User: The target is a SUKH-4 family immunity protein from Streptomyces.

Target sequence: MIFDITRDGLARVFGTDGVRPLPRAAVDAAGITGGTARFLTGTGLPHNDFVSFPDLTAPGASFQSLSAPGLADTWNLPDTADRWVFLGNFEISALVLDPATGVIHQLAEGIMQAVPLHRDVSSLTATIVRLTELIRTLPEDIEDDDEALEHLEHTLDTFKQAITQRDPLPFASENSEWREIITAIGAGMWRH

Starting minibinder: MEELAERLKEELKRVIFFEDARRLDVRVKGDQIRVYLLFRAEPGAPDPFQAARVIVTDDGVRVKRPKNVSDERAEEIGENVAEVVERVRAE

Here is the predicted structure of the unmutated complex.
């Protein structure tokens, strides 16, 4: 894991009820191993405002495979995508996990291709955590303060740079939904 | 004014059909209706996405232009929003 994230650390940001470790059985059945498996079962995933994660703790729940009928008809995906699983959703794009590499891809609407988005789940989670903390510091009426919005733009650039130093993927593609979200935040369009 | 803002949002959603347009929000603040647009950036822009805010008052519309939005795009956005505002107010 390229970021050092603990369950206690997540709980301080999202509350104990807002952090959900995944069942070992579901992780093992999906072929997820190593650091990714330890993160998903030990640290868990936060309930947050950017990415919805499905509840995999219900009886009989498992990761959904990308081999569903109809997907290959409209999407240009690599051969390895048959082993990938759905991990979560942005507002627009799905996020998928490759169990063999730990890489998270965005299914980018418009180009109908998978774009590598995070080197591992710790990078995804660190991005969620840091952006959540950043938004919590924003004044309620920031959109009326042009100078504050300009400062926010600089703060967001610093945030992107800090993540990029450890993971080159999240903001590399022009189709990254993170870049769209960050533009919306910087313009005062984000509602939290 | 809240009713006008809701009608404006619905009409803008229907007629703003730019391949580049991705998000629309309409808010009422004081005596202003504020239209927020997020769209794919013009070729050559430093970021792949851009945003603009259009301020609607009884006197007309004014585009609050963030950095890196061209004068031409800002004028086009303002004209398109103003046309929709006139149509909604006439109803």
């Amino acid at each position: 894991m390229i970021f050092d994230i603990t369950r206690d650390g997540l709980a301080r940001v999202f509350g104990t009820d807002g952090v959900r470790p995944l069942p070992r059985a579901a992780v093992d059945a999906a072929g997820i191993t190593g650091g990714t498996a330890r993160f998903l079962t030990g640290t868990g995933l936060p309930h947050n405002d950017f990415v919805s994660f499905p509840d995999l703790t219900a009886p009989g729940a498992s990761f959904q495979s990308l081999s569903a009928p109809g997907l290959a008809d409209t999407w240009n995906l690599p051969d390895t995508a048959d082993r990938w699983v759905f991990l979560g959703n942005f507002e627009i794009s799905a996020l998928v996990l490759d169990p063999a590499t730990g890489v998270i891809h965005q299914l980018a609407e418009g180009i109908m291709q998978a774009v590598p988005l995070h080197r591992d789940v710790s990078s995804l989670t660190a991005t969620i955590v840091r952006l959540t903390e950043l938004i919590r510091t924003l004044p309620e009426d920031i959109e009326d303060d042009d100078e504050a919005l300009e400062h926010l733009e600089h703060t967001l650039d610093t945030f992107k740079q800090a993540i990029t130093q450890r993971d080159p993927l999240p903001f590399a593609s022009e189709n990254s939904e993170w870049r769209e979200i960050i533009t919306a935040i910087g313009a005062g369009m984000w509602r939290h | 004014m809240e009713e006008l803002a809701e009608r404006l949002k619905e009409e803008l959603k229907r007629v703003i059909f730019f391949e580049d347009a991705r998000r629309l929000d309409v808010r009422v603040k004081g005596d202003q209706i504020r239209v927020y647009l997020l769209f794919r950036a013009e070729p050559g822009a430093p970021d792949p996405f851009q945003a603009a805010r259009v301020i609607v008052t009884d006197d007309g519309v004014r585009v609050k232009r963030p950095k890196n939005v061209s004068d031409e795009r800002a004028e086009e956005i303002g004209e398109n929003v103003a046309e929709v505002v006139e149509r909604v107010r006439a109803e």

None of these binders has been made or tested, so both the structures and the binding effects are predictions. What does I16P/P66L do to the binder in the first round?

Expert: It gives a predicted gain and becomes the working design. On strand 4, Pro66 makes no lasting contact, whereas Leu66 rests against the target's Ala187. Loop position 16 stays off the interface, and binder Arg27 loses its salt bridge to target Glu143. The added hydrophobic contact is a plausible cause, but neither replacement is tried alone.

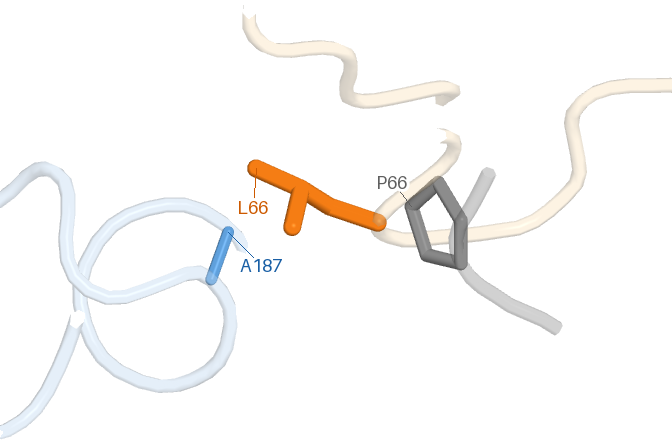
P66L beside target Ala187, with the old side chain gray, the new one orange and target residues blue. The close-ups each come from a single predicted structure, whose polar contacts are dashed; the text goes by what most predictions agree on, which may be fewer bonds.

User: What about K29Q, on strand 1?

Expert: The predicted loss is large, so Lys29 stays. Lysine forms salt bridges with the target's Asp141, Glu143 and Asp144, while neutral glutamine only grazes Glu143 and Asp144. Binder Arg27 and Arg53 pick up salt bridges to this acidic patch, but apparently cannot make up for the missing charge.

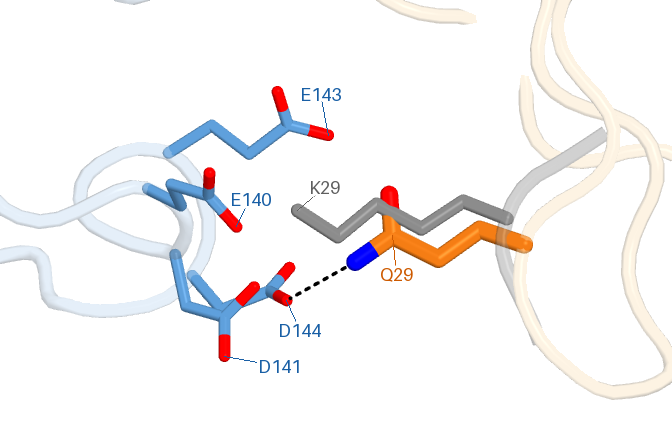
K29Q with target Glu140, Asp141, Glu143 and Asp144.

User: And R27S/Y36R?

Expert: Predicted binding is reduced, and the pair is dropped. Arg27 lies against the target's Arg191, despite their like charges, and hydrogen-bonds to the Met189 backbone; serine keeps neither contact. On strand 2, Tyr36 hydrogen-bonds to target Glu143 and lies against both it and Met189. Arg36 still touches Met189 and makes a salt bridge to Glu143, so that new charge pair is not enough to carry the combination.

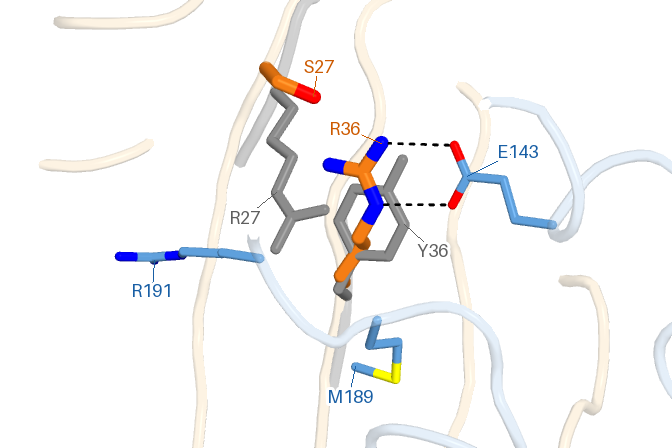
R27S/Y36R with target Glu143, Met189 and Arg191.

User: How does Y36F/P48E fare?

Expert: It brings a predicted loss and is set aside. Phe36 touches the target's Ala187 and Met189 but lacks the hydroxyl that bonds to Glu143. In the binder's loop, Glu48 trades proline's packing against target Arg179 for a salt bridge. Binder Leu66 also leaves Ala187. Either replacement could be responsible.

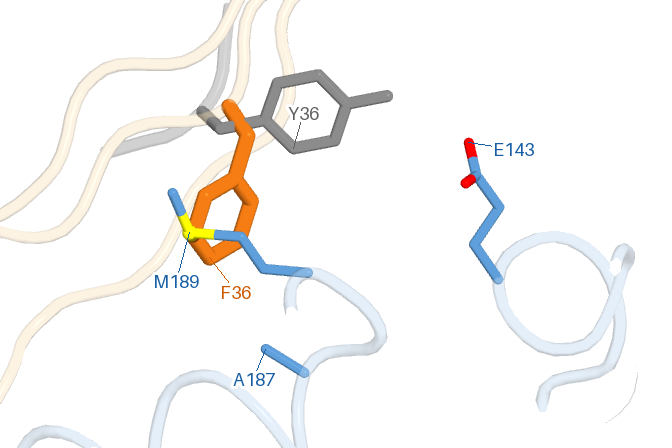
Y36F with target Glu143, Ala187 and Met189.

User: What happens with R53H/L66W?

Expert: Predicted binding is sharply reduced, so neither is kept. Arg53, on strand 3, holds the target's Glu143 through a salt bridge and a backbone hydrogen bond; the shorter, mostly neutral histidine hardly reaches it. Trp66 keeps target Ala187 and adds Leu149, while binder Tyr36 stops packing against Glu143. The weakened hold on Glu143 may explain the result, though tryptophan's bulk could contribute.

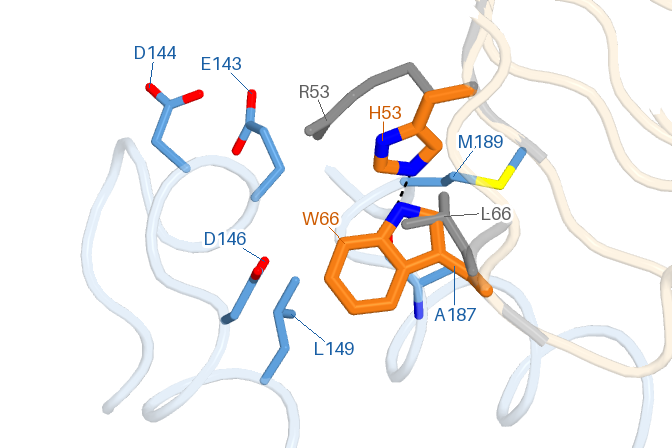
R53H/L66W with target Glu143, Asp144, Asp146, Leu149, Ala187 and Met189.

User: Does Q32E make a difference?

Expert: Predicted binding is essentially unchanged, and Gln32 stays. Neither side chain at this strand 2 position engages the target, which may be why the added charge matters little.

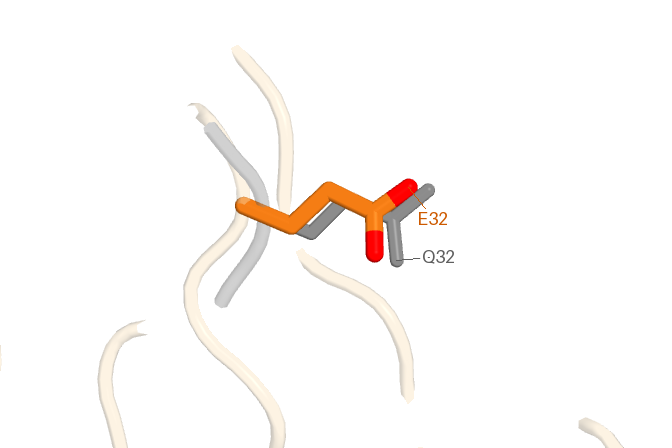
Q32E, with no target residue close enough to draw.

User: And K13L, in helix 1?

Expert: The prediction holds about level, so it is not adopted. Lysine and leucine both stay clear of the target. Binder Leu66 adds contact with target Met189, without evident benefit.

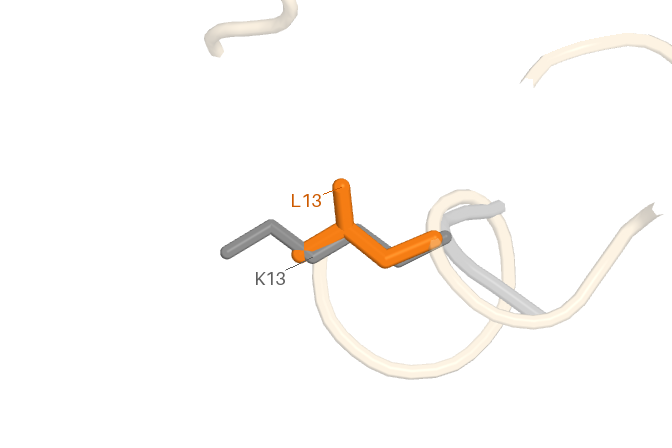
K13L, with no target residue nearby.

User: What comes of A90G?

Expert: There is no real change in predicted binding, and Ala90 remains. This end of helix 2 is off the interface with either residue, although binder Leu66 again picks up target Met189.

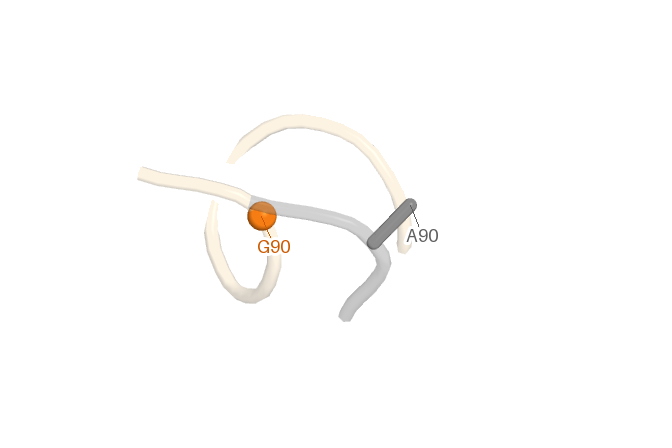
A90G, with no target residue in range.

User: What does Q50A do?

Expert: Predicted binding is improved, and Ala50 joins the working design. Gln50, on strand 3, has no persistent contact, and alanine only brushes the target's Thr183. Elsewhere, binder Arg40 gains a hydrogen bond to target Asn175, and binder Asp47 a salt bridge to target Arg179. The smaller side chain may let its neighbours settle against the target.

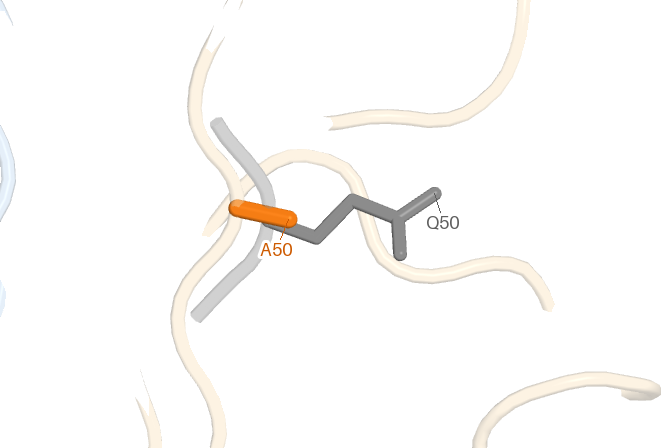
Q50A, with no target residue near enough to show.

User: How about D47E/E79R?

Expert: This pair yields a predicted gain and is carried forward. Glu47 keeps the loop's salt bridge to the target's Arg179, and position 79, in helix 2, makes no contact before or after. Binder Lys67 now lies against target Thr183 and Ala187, while binder Arg53 loses some packing with target Glu143. Glutamate's longer reach might ease the fit, but the contacts do not show which replacement helps.

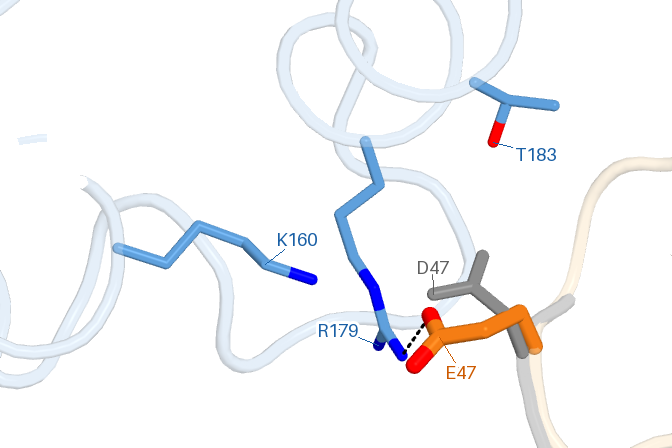
D47E with target Lys160, Arg179 and Thr183.

User: What is the effect of A51W?

Expert: A large predicted loss, so the working design keeps Ala51. This strand 3 alanine lightly touches the target's Thr183, Ala187 and Met189. Tryptophan presses against Ala187, but binder Leu66 loses that residue, Lys64 loses its salt bridge to target Asp146, and Arg22 leaves target Ile92. Despite new salt bridges elsewhere, the ring seems too big for the space.

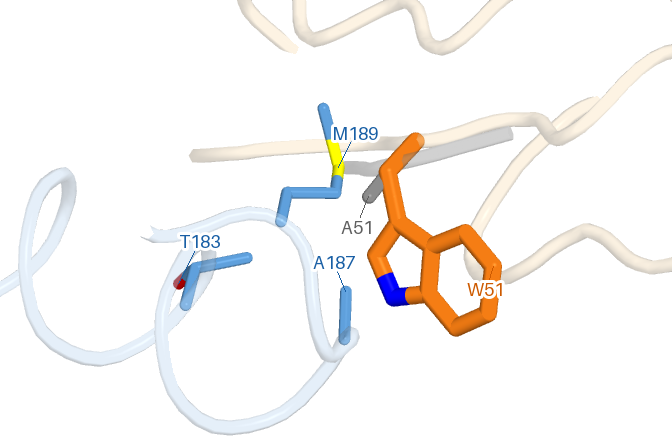
A51W with target Thr183, Ala187 and Met189.

User: And R27W?

Expert: Predicted binding is reduced, and Arg27 is retained. Tryptophan preserves the packing against the target's Arg191 and removes the like-charge pairing, while binder Arg23 loses contact with target Trp190. Any relief of repulsion is evidently not enough; arginine may be useful because the acidic Glu143 is also nearby.

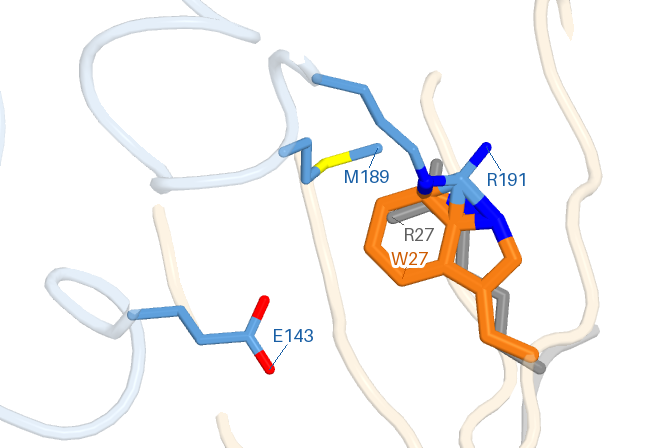
R27W with target Glu143, Met189 and Arg191.

User: Where does R22K/K29Q lead?

Expert: To a steep predicted loss, and both are discarded. On strand 1, Lys22 keeps arginine's contact with the target's Ile92 but loses the packing and salt bridge with Glu180. Gln29 again gives up the salt bridges to the acidic patch. Since K29Q alone causes a large predicted loss earlier, the cost of R22K is uncertain.

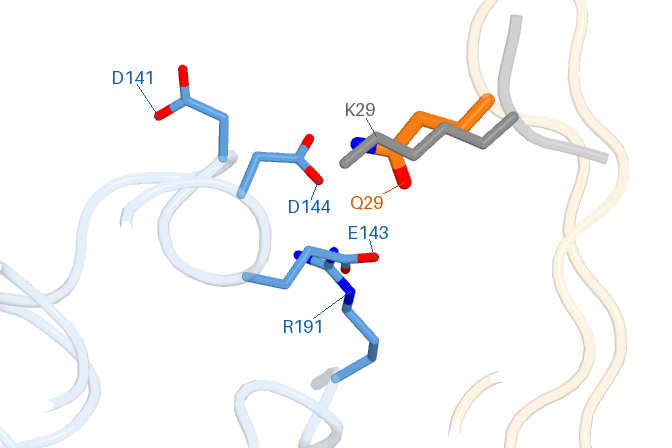
K29Q with target Asp141, Glu143, Asp144 and Arg191.

User: What about R53H/L66Y?

Expert: The result is a predicted loss, leaving the working design as it is. His53 exchanges arginine's bonds to the target's Glu143 for a hydrogen bond to the Ala187 backbone. Tyr66 loses leucine's contacts with Ala187 and Met189, and binder Lys67 slips off target Thr183 and Ala187. Both rounds with His53 also put an aromatic at 66, so the effects cannot be separated.

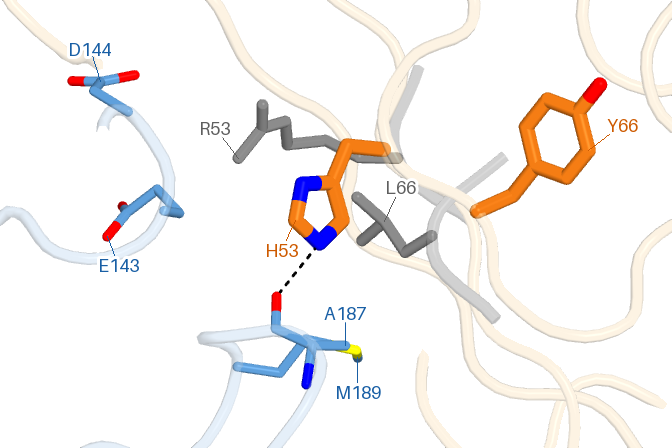
R53H/L66Y with target Glu143, Asp144, Ala187 and Met189.

User: How does P48N turn out?

Expert: Predicted binding is greatly reduced, so Pro48 stays. Proline nestles against the target's Glu174 and Arg179. Asparagine still touches Glu174 and hydrogen-bonds to its backbone and to Arg179, while binder Arg22 loses target Ile92 and Lys67 loses Ala187. Proline's rigid ring may shape the loop in a way that polar bonds cannot replace, which would also fit the round with Glu48.

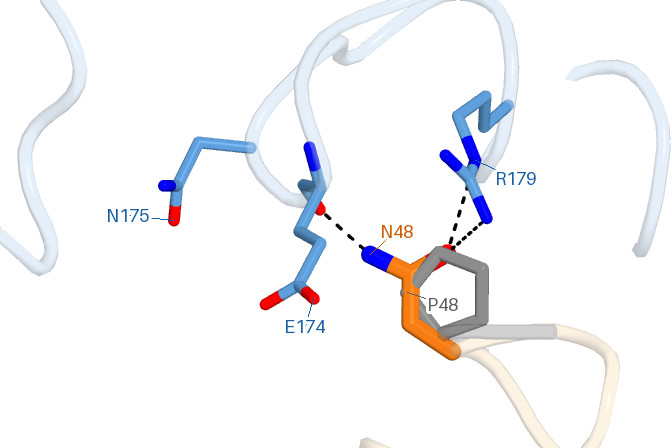
P48N with target Glu174, Asn175 and Arg179.

User: And R34K/A51I?

Expert: It produces a large predicted loss and is not kept. On strand 2, Arg34 pairs with the target's Glu143 and Asp144, but lysine holds only Asp144. Ile51 sits more firmly than alanine against target Thr183 and Ala187, while binder Leu38 loses Thr183 and Arg53 loses its salt bridge to Glu143. Crowding would agree with the Trp51 result, though Lys34 may share the cost.

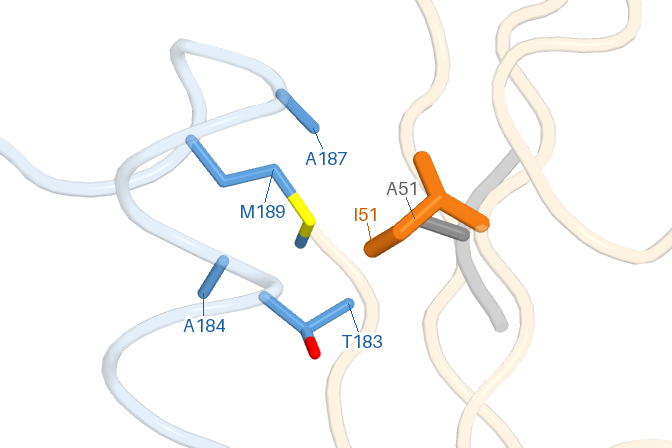
A51I with target Thr183, Ala184, Ala187 and Met189.

User: Which design is best overall?

Expert: The one carrying I16P/D47E/Q50A/P66L/E79R. Its predicted binding is greatly improved over the start, and its interface is modelled with confidence.

Final sequence: MEELAERLKEELKRVPFFEDARRLDVRVKGDQIRVYLLFRAEPGAPEPFAAARVIVTDDGVRVKRLKNVSDERAEEIGRNVAEVVERVRAE

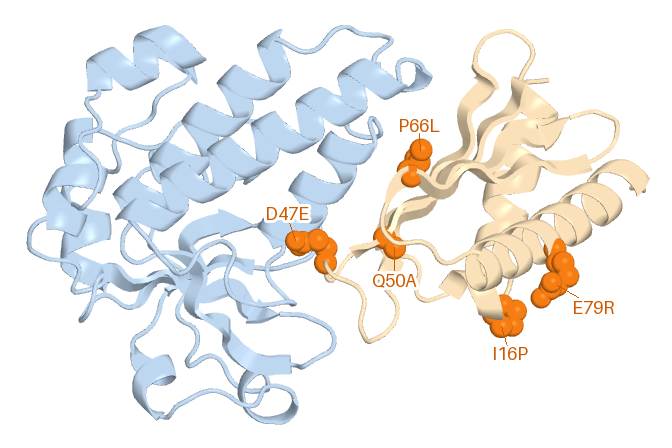
The final complex, with the target pale blue, the binder pale orange and side chains that differ from the start as orange spheres.

User: What does this target want from a binder?

Expert: The predictions favor positive side chains facing the target's acidic patch of Asp141, Glu143 and Asp144. Binder Lys29 has the clearest support, joined by Arg34, Arg53 and the hydroxyl of Tyr36. Further salt bridges link binder Arg22 to target Glu180, Arg23 to Glu91, Lys64 to Asp146 and Lys67 to Glu153. Binder Arg27 is preferred to tryptophan even beside target Arg191.

Along the target's helix from Arg179 to Ala187 and the adjoining Met189, the favored design places hydrophobic Leu38, Phe49 and Leu66, with small alanines at 50 and 51. Its loop presents acidic Glu47 and rigid Pro48 to target Arg179, while binder Arg40 hydrogen-bonds to target Glu174 and Asn175.

The predictions argue against removing the charge at binder position 29, putting a polar residue in place of Pro48 or adding bulk at 51. Histidine at 53 combined with an aromatic at 66 is also disfavored, while the replacements tried at 13, 32 and 90 make little difference.